# Fitting an antibody to the helices and loops of nigerythrin

How do you grip a surface that asks for two kinds of chemistry at once? At this site on nigerythrin, from a Clostridiales bacterium, a helical face carries charged and aromatic side chains. Beside it runs a loop rich in proline, cysteine and glycine, which offers mostly backbone and small nonpolar patches. Our binder, an antibody Fv, had to span both.

The target sequence was: MYPPMIEDAKAEGNNEAARIFHYANEAEKVHARLYDEALANLGNEPEGQDYYLCPICGYIHKGKESTSPCPICGAKPSIFKKS

The starting antibody was: VH: EVQLVQSGAEVKKPGASVKVSCKASGYTFTNYYIYWVRQAPGQGLEWIGEIDPEKGKTNFNEKFKSRATLTVDTSTSTAYLELSSLRSEDTAVYYCARGSILDYWGQGTLVTVSS VL: DIQMTQSPSSLSASVGDRVTITCKASQNEESYRAWFQQKPGKAPKGLIYSTSLLESGVPSRFSGSGSGTDFTLTISSLQPEDFATYYCQQSSPDSSTFGQGTKVEIK

Folding the sequences together gives this model.
Amino acid sequence: MYPPMIEDAKAEGNNEAARIFHYANEAEKVHARLYDEALANLGNEPEGQDYYLCPICGYIHKGKESTSPCPICGAKPSIFKKS
Amino acid sequence: EVQLVQSGAEVKKPGASVKVSCKASGYTFTNYYIYWVRQAPGQGLEWIGEIDPEKGKTNFNEKFKSRATLTVDTSTSTAYLELSSLRSEDTAVYYCARGSILDYWGQGTLVTVSS
Amino acid sequence: DIQMTQSPSSLSASVGDRVTITCKASQNEESYRAWFQQKPGKAPKGLIYSTSLLESGVPSRFSGSGSGTDFTLTISSLQPEDFATYYCQQSSPDSSTFGQGTKVEIK
Repeated sequence: MYPPMIEDAKAEGNNEAARIFHYANEAEKVHARLYDEALANLGNEPEGQDYYLCPICGYIHKGKESTSPCPICGAKPSIFKKS
Repeated sequence: EVQLVQSGAEVKKPGASVKVSCKASGYTFTNYYIYWVRQAPGQGLEWIGEIDPEKGKTNFNEKFKSRATLTVDTSTSTAYLELSSLRSEDTAVYYCARGSILDYWGQGTLVTVSS
Repeated sequence: DIQMTQSPSSLSASVGDRVTITCKASQNEESYRAWFQQKPGKAPKGLIYSTSLLESGVPSRFSGSGSGTDFTLTISSLQPEDFATYYCQQSSPDSSTFGQGTKVEIK
């Protein structure tokens, strides 16, 4: 899905849209890994885990409130919203 | 289209100051820090500092902290680097870049310091 | 203050060669790591970010890896357009440091 949309955006000369689709594709890979880890640890997940969302690219940070920029798109640390 | 457009080349004498501008367009200016990096002729990349354009918070390489000032004008989406007490060793191309992953770079501004 | 030691400082290679460039940070963790390519007279271009993620439009022959204080850039099959200088970077919430660069030259 995302790779074809990245190429379409480049063909239209919209470099930021292409980068955002690329970032979203990378964030989906992180989400898939988190899902696989949750399945592998059914019944053993720590209680009370917090999740923080980067609204630009969709990256989800699991754990404590982040003081670092988004590792996928590079947005400032305060971009993250608790979800 | 995201662009970072920097001001033109400068020639300065030792002891002077220089102010380089970086006008951003094509994205929400306050969502990303602006980073400043320089490169002396034939040398590597050197981080100068960064600024949060929303809040004005800055972080500096200690080497530059006493001589560098970073500011922004959010109404024009423009970041500024001012470097004072210039020395010949400050001759370099100065770059601005967007965000912690440095995904967009300005074209560079050559600052030449010579007597 | 974080120091970055990049090796080698330069190398000569032929088209098709596998190339590996290594960076070592003086301090570990909770930091961002990236690789940049720079050709003469041009601004640096991002290749790898967050240790191992390919930047948009970067060919898959480039890969990044690492853990702890050590991280690497690998070019699996060097192409003519890959002759350039490469820089590693590590940054933390309040600082950033580049390696000194590795010049990759044609043999």

Nothing was measured in the lab: the structures were predicted, and every outcome was computed from them. Each design was made from the running best and compared with it. H: and L: mark the antibody's heavy and light chains, numbered sequentially along each, and residues without a prefix belong to the target.

## H:Y32W

We begin in CDR-H1, where H:Tyr32, resting on Gly74 and Ala75, became tryptophan. Of the two, the variant was the better predicted binder, and it became the running best. The indole kept both contacts, reached Ile56 and hydrogen-bonded to the Cys73 backbone. A broader ring with its own NH donor probably suited this mix of nonpolar surface and exposed backbone.

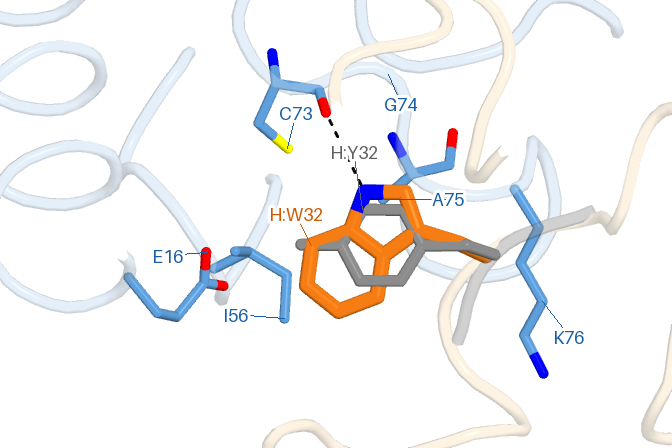
H:Y32W is shown near Ile56, Cys73, Gly74 and Ala75, with the old side chain gray, the new one orange and target residues blue. Each close-up shows one of several predicted models, with close polar atoms joined by dashes; the text counts only contacts that most of the models share.

## H:N31W/H:D52W/H:D103W

Three tryptophans came in together. H:Asn31 had touched Ile79 and bonded backbone to backbone with Lys76, H:Asp52 in CDR-H2 had grazed Lys76, and H:Asp103 in CDR-H3 had lain against Arg19 while hydrogen-bonding to Tyr23. Predicted affinity fell sharply from the running best. The antibody could not be placed reliably, so crowding is only a guess, and we cannot blame any one edit.

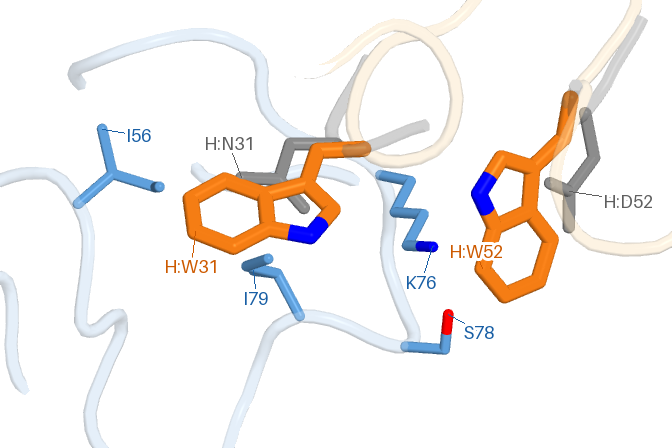
H:N31W/H:D52W is shown near Ile56, Lys76 and Ile79, with the variant laid onto the earlier pose.

## H:Y27T/L:Y49W/L:S50D

H:Tyr27 in CDR-H1 had only brushed Glu16. Framework residue L:Tyr49 had contacted Tyr23 and Ile72, bonding to the latter's backbone, and L:Ser50 in CDR-L2 had bonded to the Pro71 backbone. The combination was predicted to be unfavorable for binding. H:Thr27 gained a hydrogen bond to Glu16, but H:Tyr104 lost one. L:Trp49 kept only Tyr23, and L:Asp50 merely leaned on Pro71. A weaker hold on the loop may have contributed.

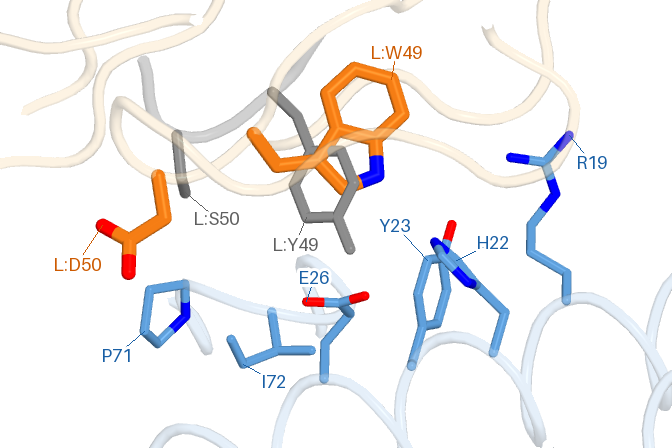
L:Y49W/L:S50D is shown near Tyr23, Pro71 and Ile72.

## H:D103S/H:Y104K/L:E55K

Now consider the residues around Arg19. H:Asp103 had touched it and bonded to Tyr23, H:Tyr104 in CDR-H3 had bonded to it and Glu16, and L:Glu55 in CDR-L2 had formed a salt bridge with it. The variant's affinity was estimated to be far below that of the running best. No dependable pose emerged. Removing two acids and adding two lysines beside an arginine plausibly created repulsion.

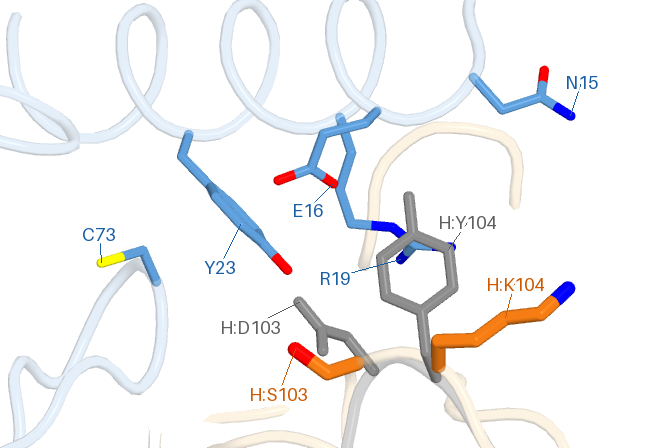
H:D103S/H:Y104K is shown near Glu16, Arg19 and Tyr23, with the variant overlaid on the earlier pose.

## H:Y33W

In CDR-H1, H:Tyr33, which lay against Lys76 and Pro77, became tryptophan. Predicted binding moved steeply downward. With no trustworthy pose, the contacts cannot tell us why, though the larger ring may not have fitted. The same substitution had given opposite results at adjacent positions.

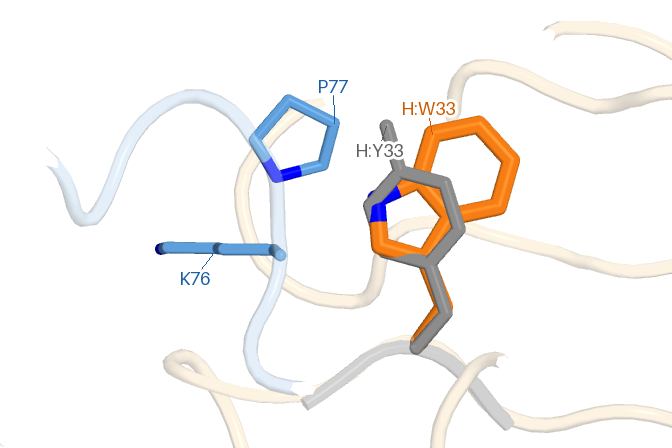
H:Y33W is shown near Lys76 and Pro77, superimposed on the earlier pose.

## H:I101L

H:Ile101 in CDR-H3, nestled against Tyr23, Cys73 and Gly74, became leucine. Neither antibody was clearly the better predicted binder, so the running best stayed. Leucine touched the same three residues, suggesting that this spot accepted either branching pattern in a nonpolar side chain of that size.

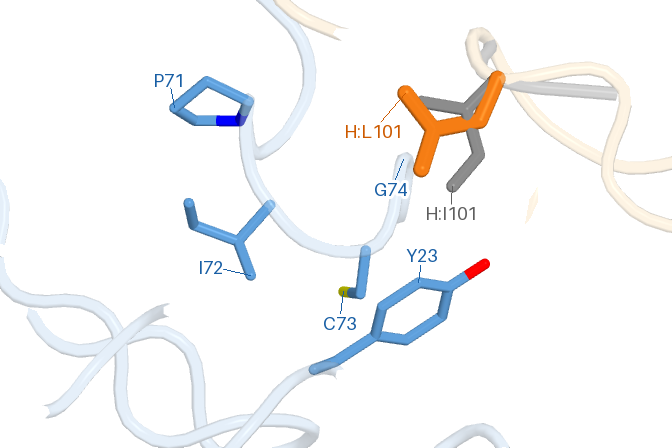
H:I101L is shown near Tyr23, Cys73 and Gly74.

## H:D103Q

Here H:Asp103, the partner of Arg19 and Tyr23, was changed alone, to glutamine. Computed affinity was greatly diminished. Glutamine barely reached either residue, and the damage spread: H:Arg98 lost its salt bridge to Glu16, and L:Tyr49 came away from Tyr23. The short, charged aspartate may have organized this whole region, which would also fit the results with tryptophan and serine there.

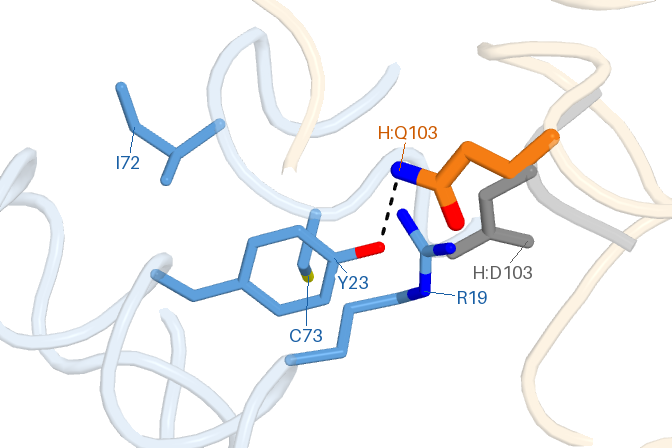
H:D103Q is shown near Arg19, Tyr23 and Cys73.

## H:T30S

H:Thr30 in CDR-H1, whose backbone bonded to Lys76, was trimmed to serine. The edit was predicted to be neutral for binding and was not kept. The bond survived, as you might expect when the main chain makes it. A salt bridge also appeared between H:Asp52 and Lys76, with no evident benefit.

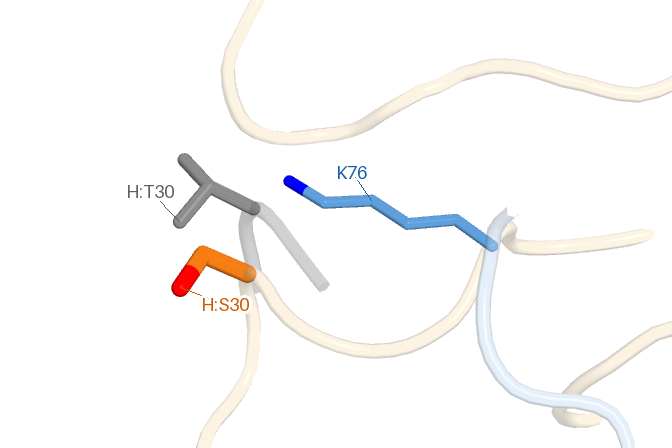
H:T30S is shown beside Lys76.

## H:I101L/L:E55Q/L:S56L

The leucine swap at H:Ile101, against Tyr23, Cys73 and Gly74, returned with two CDR-L2 edits. L:Glu55 had paired with Arg19, and L:Ser56 had touched Arg19 and His22. Estimated affinity was higher, and this design became the running best, carrying all three edits forward alongside H:Trp32.

H:Leu101 kept the same neighbors. L:Gln55 traded the salt bridge for hydrogen bonds to Arg19 and Tyr23, also packing on that tyrosine, while L:Leu56 extended to Ala18. Elsewhere, H:Trp32 reached Ile20 and L:Tyr49 bonded to His22. Since H:I101L alone had been neutral, better coverage of the helix by the light chain was the likelier cause.

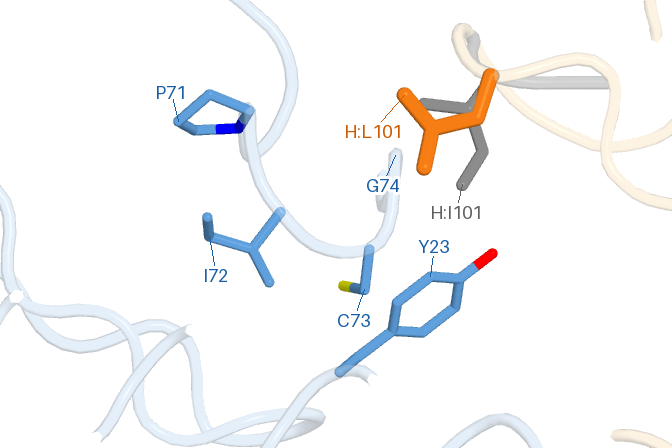
H:I101L is shown among Tyr23, Ile72, Cys73 and Gly74.

## H:R98P

At the base of CDR-H3, H:Arg98, salt-bridged to Glu16, became proline. Predicted binding dropped a long way. Proline made no lasting target contact, and CDR-H1 loosened, with H:Asn31 leaving Ile56 and H:Trp32 leaving Ile20. New salt bridges from H:Asp52 to Lys76 and H:Asp103 to Arg19 did not compensate. Losing the partner for Glu16 probably mattered, and proline may also have distorted the loop.

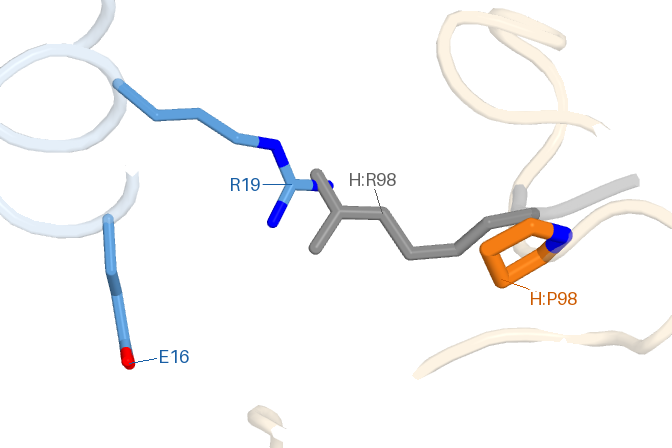
H:R98P is shown near Glu16 and Arg19.

## L:L56S

L:Leu56, lying across Ala18, Arg19 and His22, went back to serine. Of the two, the running best was the better predicted binder. Serine missed Ala18, and H:Asn31 and H:Trp32 again lost Ile56 and Ile20. This reversal isolated a contribution from leucine, whose nonpolar bulk apparently covered the helix and helped seat the rest of the antibody.

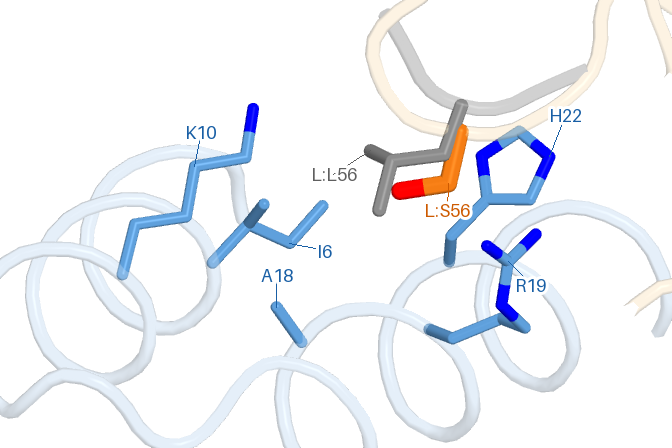
L:L56S is shown near Ala18, Arg19 and His22.

## L:S50N

L:Ser50, hydrogen-bonded to the Pro71 backbone, became asparagine. Predicted affinity was essentially retained, and the running best stood. Asparagine only skimmed Pro71 and Ile72, so that bond seemed dispensable, at least when it was lost alone.

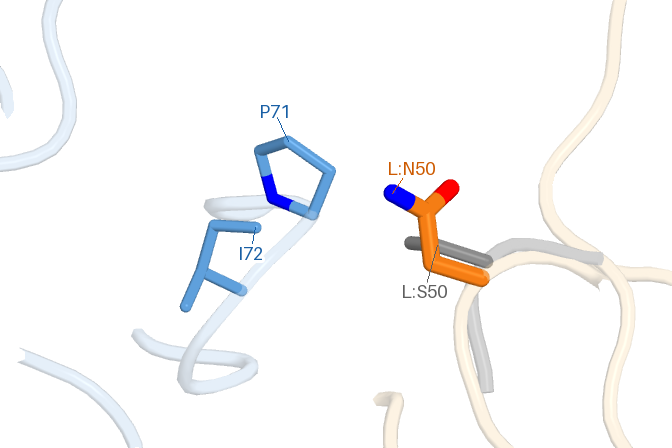
L:S50N is shown near Pro71 and Ile72.

## H:W32Y/L:L53K/L:L56S

H:Trp32 had spanned Ile20, Ile56, Gly74 and Ala75 and bonded to the Cys73 backbone. L:Leu53 in CDR-L2 had grazed Glu26 and Ile72, and L:Leu56 had covered Ala18, Arg19 and His22. Together, the edits were unfavorable for modelled binding. H:Tyr32 kept only Gly74 and Ala75, and L:Ser56 only His22. L:Lys53 paired with Glu26 and packed on Ile72, but sat near the like charge of Arg33. The two reversals could explain the loss, leaving the lysine's own effect unknown.

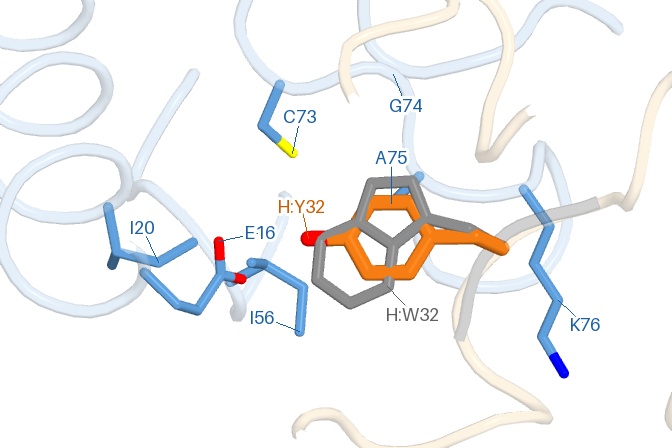
H:W32Y is shown near Ile20, Ile56, Cys73, Gly74 and Ala75.

## L:Y49F

What did the hydroxyl of L:Tyr49 contribute? That residue had bonded to His22 and rested on Tyr23 and Ile72. With phenylalanine, estimated affinity was close to that of the running best, which stayed in place. The ring held both packing contacts and added Glu26, so packing probably counted for more than the hydrogen bond.

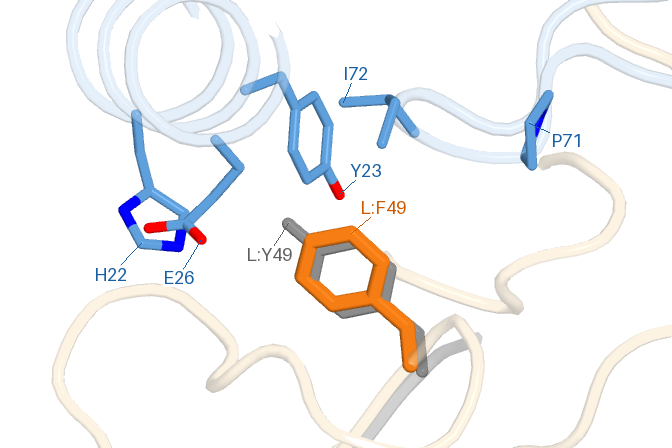
L:Y49F is shown near His22, Tyr23, Glu26 and Ile72.

## H:N31Y/H:R98Y/L:L56Y

Tyrosine replaced three residues: H:Asn31, which touched Ile56 and Ile79 and shared a backbone bond with Lys76; H:Arg98, paired with Glu16; and L:Leu56, on Ala18, Arg19 and His22. Predicted binding went sharply downward. H:Tyr31 preserved its contacts, but H:Tyr98 bonded to Arg19 instead of Glu16, and H:Tyr104 lost its Glu16 bond too. L:Tyr56 shifted to Lys10 and His22. Abandoning Glu16 and uncovering Ala18 may both have hurt.

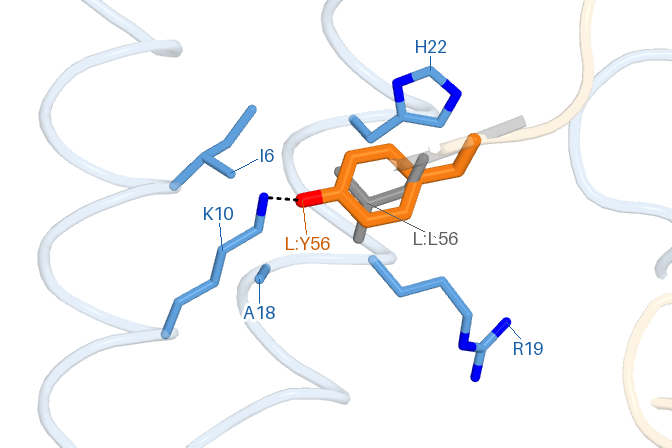
L:L56Y is shown near Lys10, Ala18, Arg19 and His22.

## L:P93G

Out in CDR-L3, L:Pro93, in faint contact with Thr67 and Ser68, became glycine. The prediction favored neither antibody, and the edit was set aside. Glycine just brushed those residues and Pro69, suggesting that this position carried little of the interface.

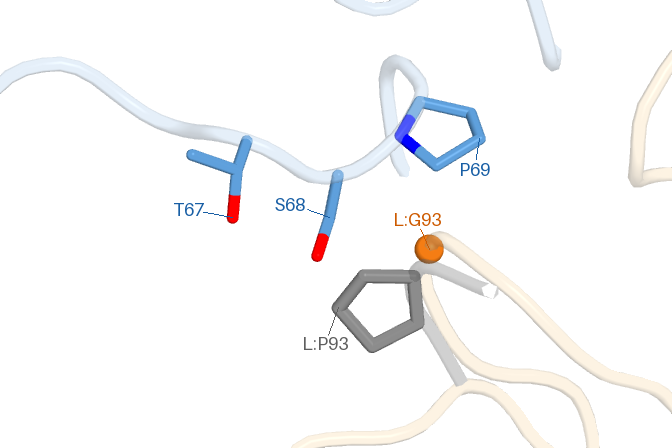
L:P93G is shown near Thr67, Ser68 and Pro69.

## H:T30N/H:G99D/L:L56G

H:Thr30 had bonded through its backbone to Lys76, H:Gly99 in CDR-H3 had barely met Gly74, and L:Leu56 had covered Ala18, Arg19 and His22. Computed affinity fell far below the running best. H:Asn30 kept the backbone bond, H:Asp99 pressed against Gly74, and L:Gly56 hardly touched the helix. Losing leucine probably contributed, and an acid against the loop may have added to the cost.

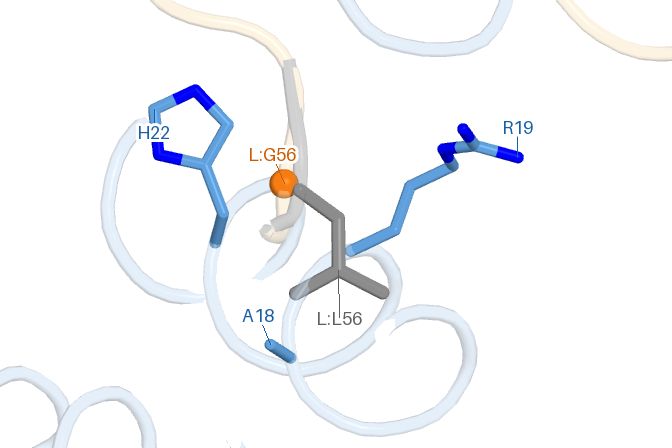
L:L56G is shown near Ala18, Arg19 and His22, with the old binder laid onto the new pose.

## H:T30Q/H:W32F/H:E54F

H:Thr30 and H:Glu54, the latter in CDR-H2, had held Lys76 by a backbone bond and a salt bridge respectively. H:Trp32 had touched Ile20, Ile56, Gly74 and Ala75 and bonded to Cys73. This set was predicted to be unfavorable for binding. H:Gln30 kept its bond, while H:Phe54 scarcely touched Lys76, which paired with H:Asp52 instead. H:Phe32, like tyrosine, reached only Gly74 and Ala75. That shrunken footprint was a plausible cause, though it was not separated from the other edits.

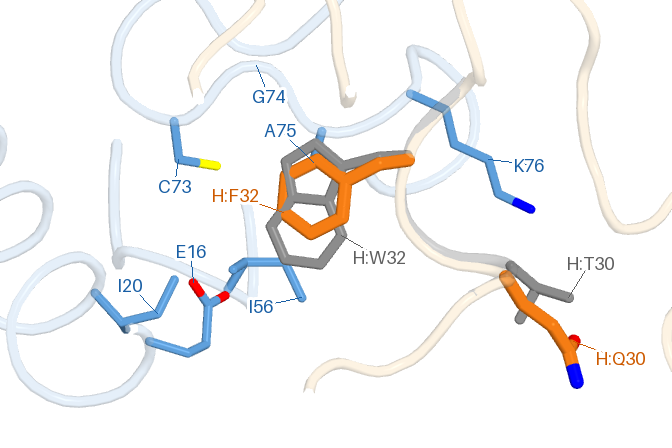
H:T30Q/H:W32F is shown near Ile20, Ile56, Cys73, Gly74 and Lys76.

## What this target wants

The overall best was H:Y32W/H:I101L/L:E55Q/L:S56L. It was predicted to bind far better than the starting antibody, although its modelled interface was only moderately certain.

Its sequence was: VH: EVQLVQSGAEVKKPGASVKVSCKASGYTFTNWYIYWVRQAPGQGLEWIGEIDPEKGKTNFNEKFKSRATLTVDTSTSTAYLELSSLRSEDTAVYYCARGSLLDYWGQGTLVTVSS VL: DIQMTQSPSSLSASVGDRVTITCKASQNEESYRAWFQQKPGKAPKGLIYSTSLLQLGVPSRFSGSGSGTDFTLTISSLQPEDFATYYCQQSSPDSSTFGQGTKVEIK

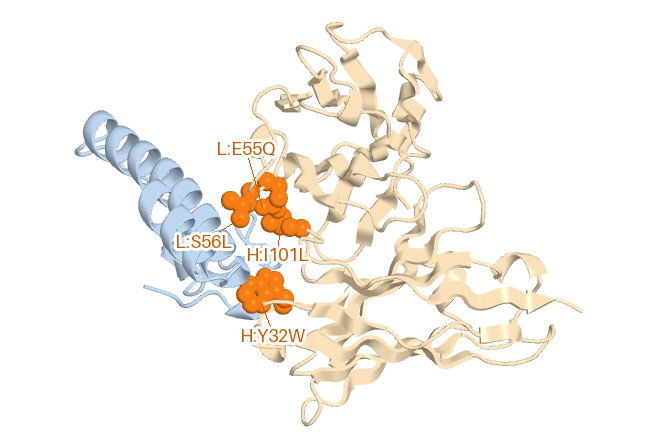
The whole final complex is shown with the target pale blue, the binder pale orange and the side chains that differ from the start as orange spheres.

So what should you take away? The predictions favored nonpolar coverage in two places: tryptophan at H:32, reaching Ile20 and Ile56 while bonding to the Cys73 backbone, and leucine at L:56, across Ala18, Arg19 and His22. Between helix and loop, either isoleucine or leucine served at H:101, and either tyrosine or phenylalanine at L:49.

They also favored keeping the polar network on the helix, with H:Arg98 facing Glu16 and H:Asp103 beside Arg19 and Tyr23. H:Tyr104 and L:Gln55 joined that network, though neither was tested alone. Along the loop, H:Tyr33 was best left against Lys76 and Pro77, and H:Asn31 and H:Ser100 supplied backbone bonds. H:30, L:50 and L:93 tolerated the single changes tried.

The predictions argued against tryptophan at H:33, against replacing H:Arg98 or H:Asp103, against shrinking H:Trp32 or L:Leu56 and, more tentatively, against lysines near Arg19. Nor was an extra salt bridge enough: the one from H:Asp52 to Lys76 appeared repeatedly without any predicted gain.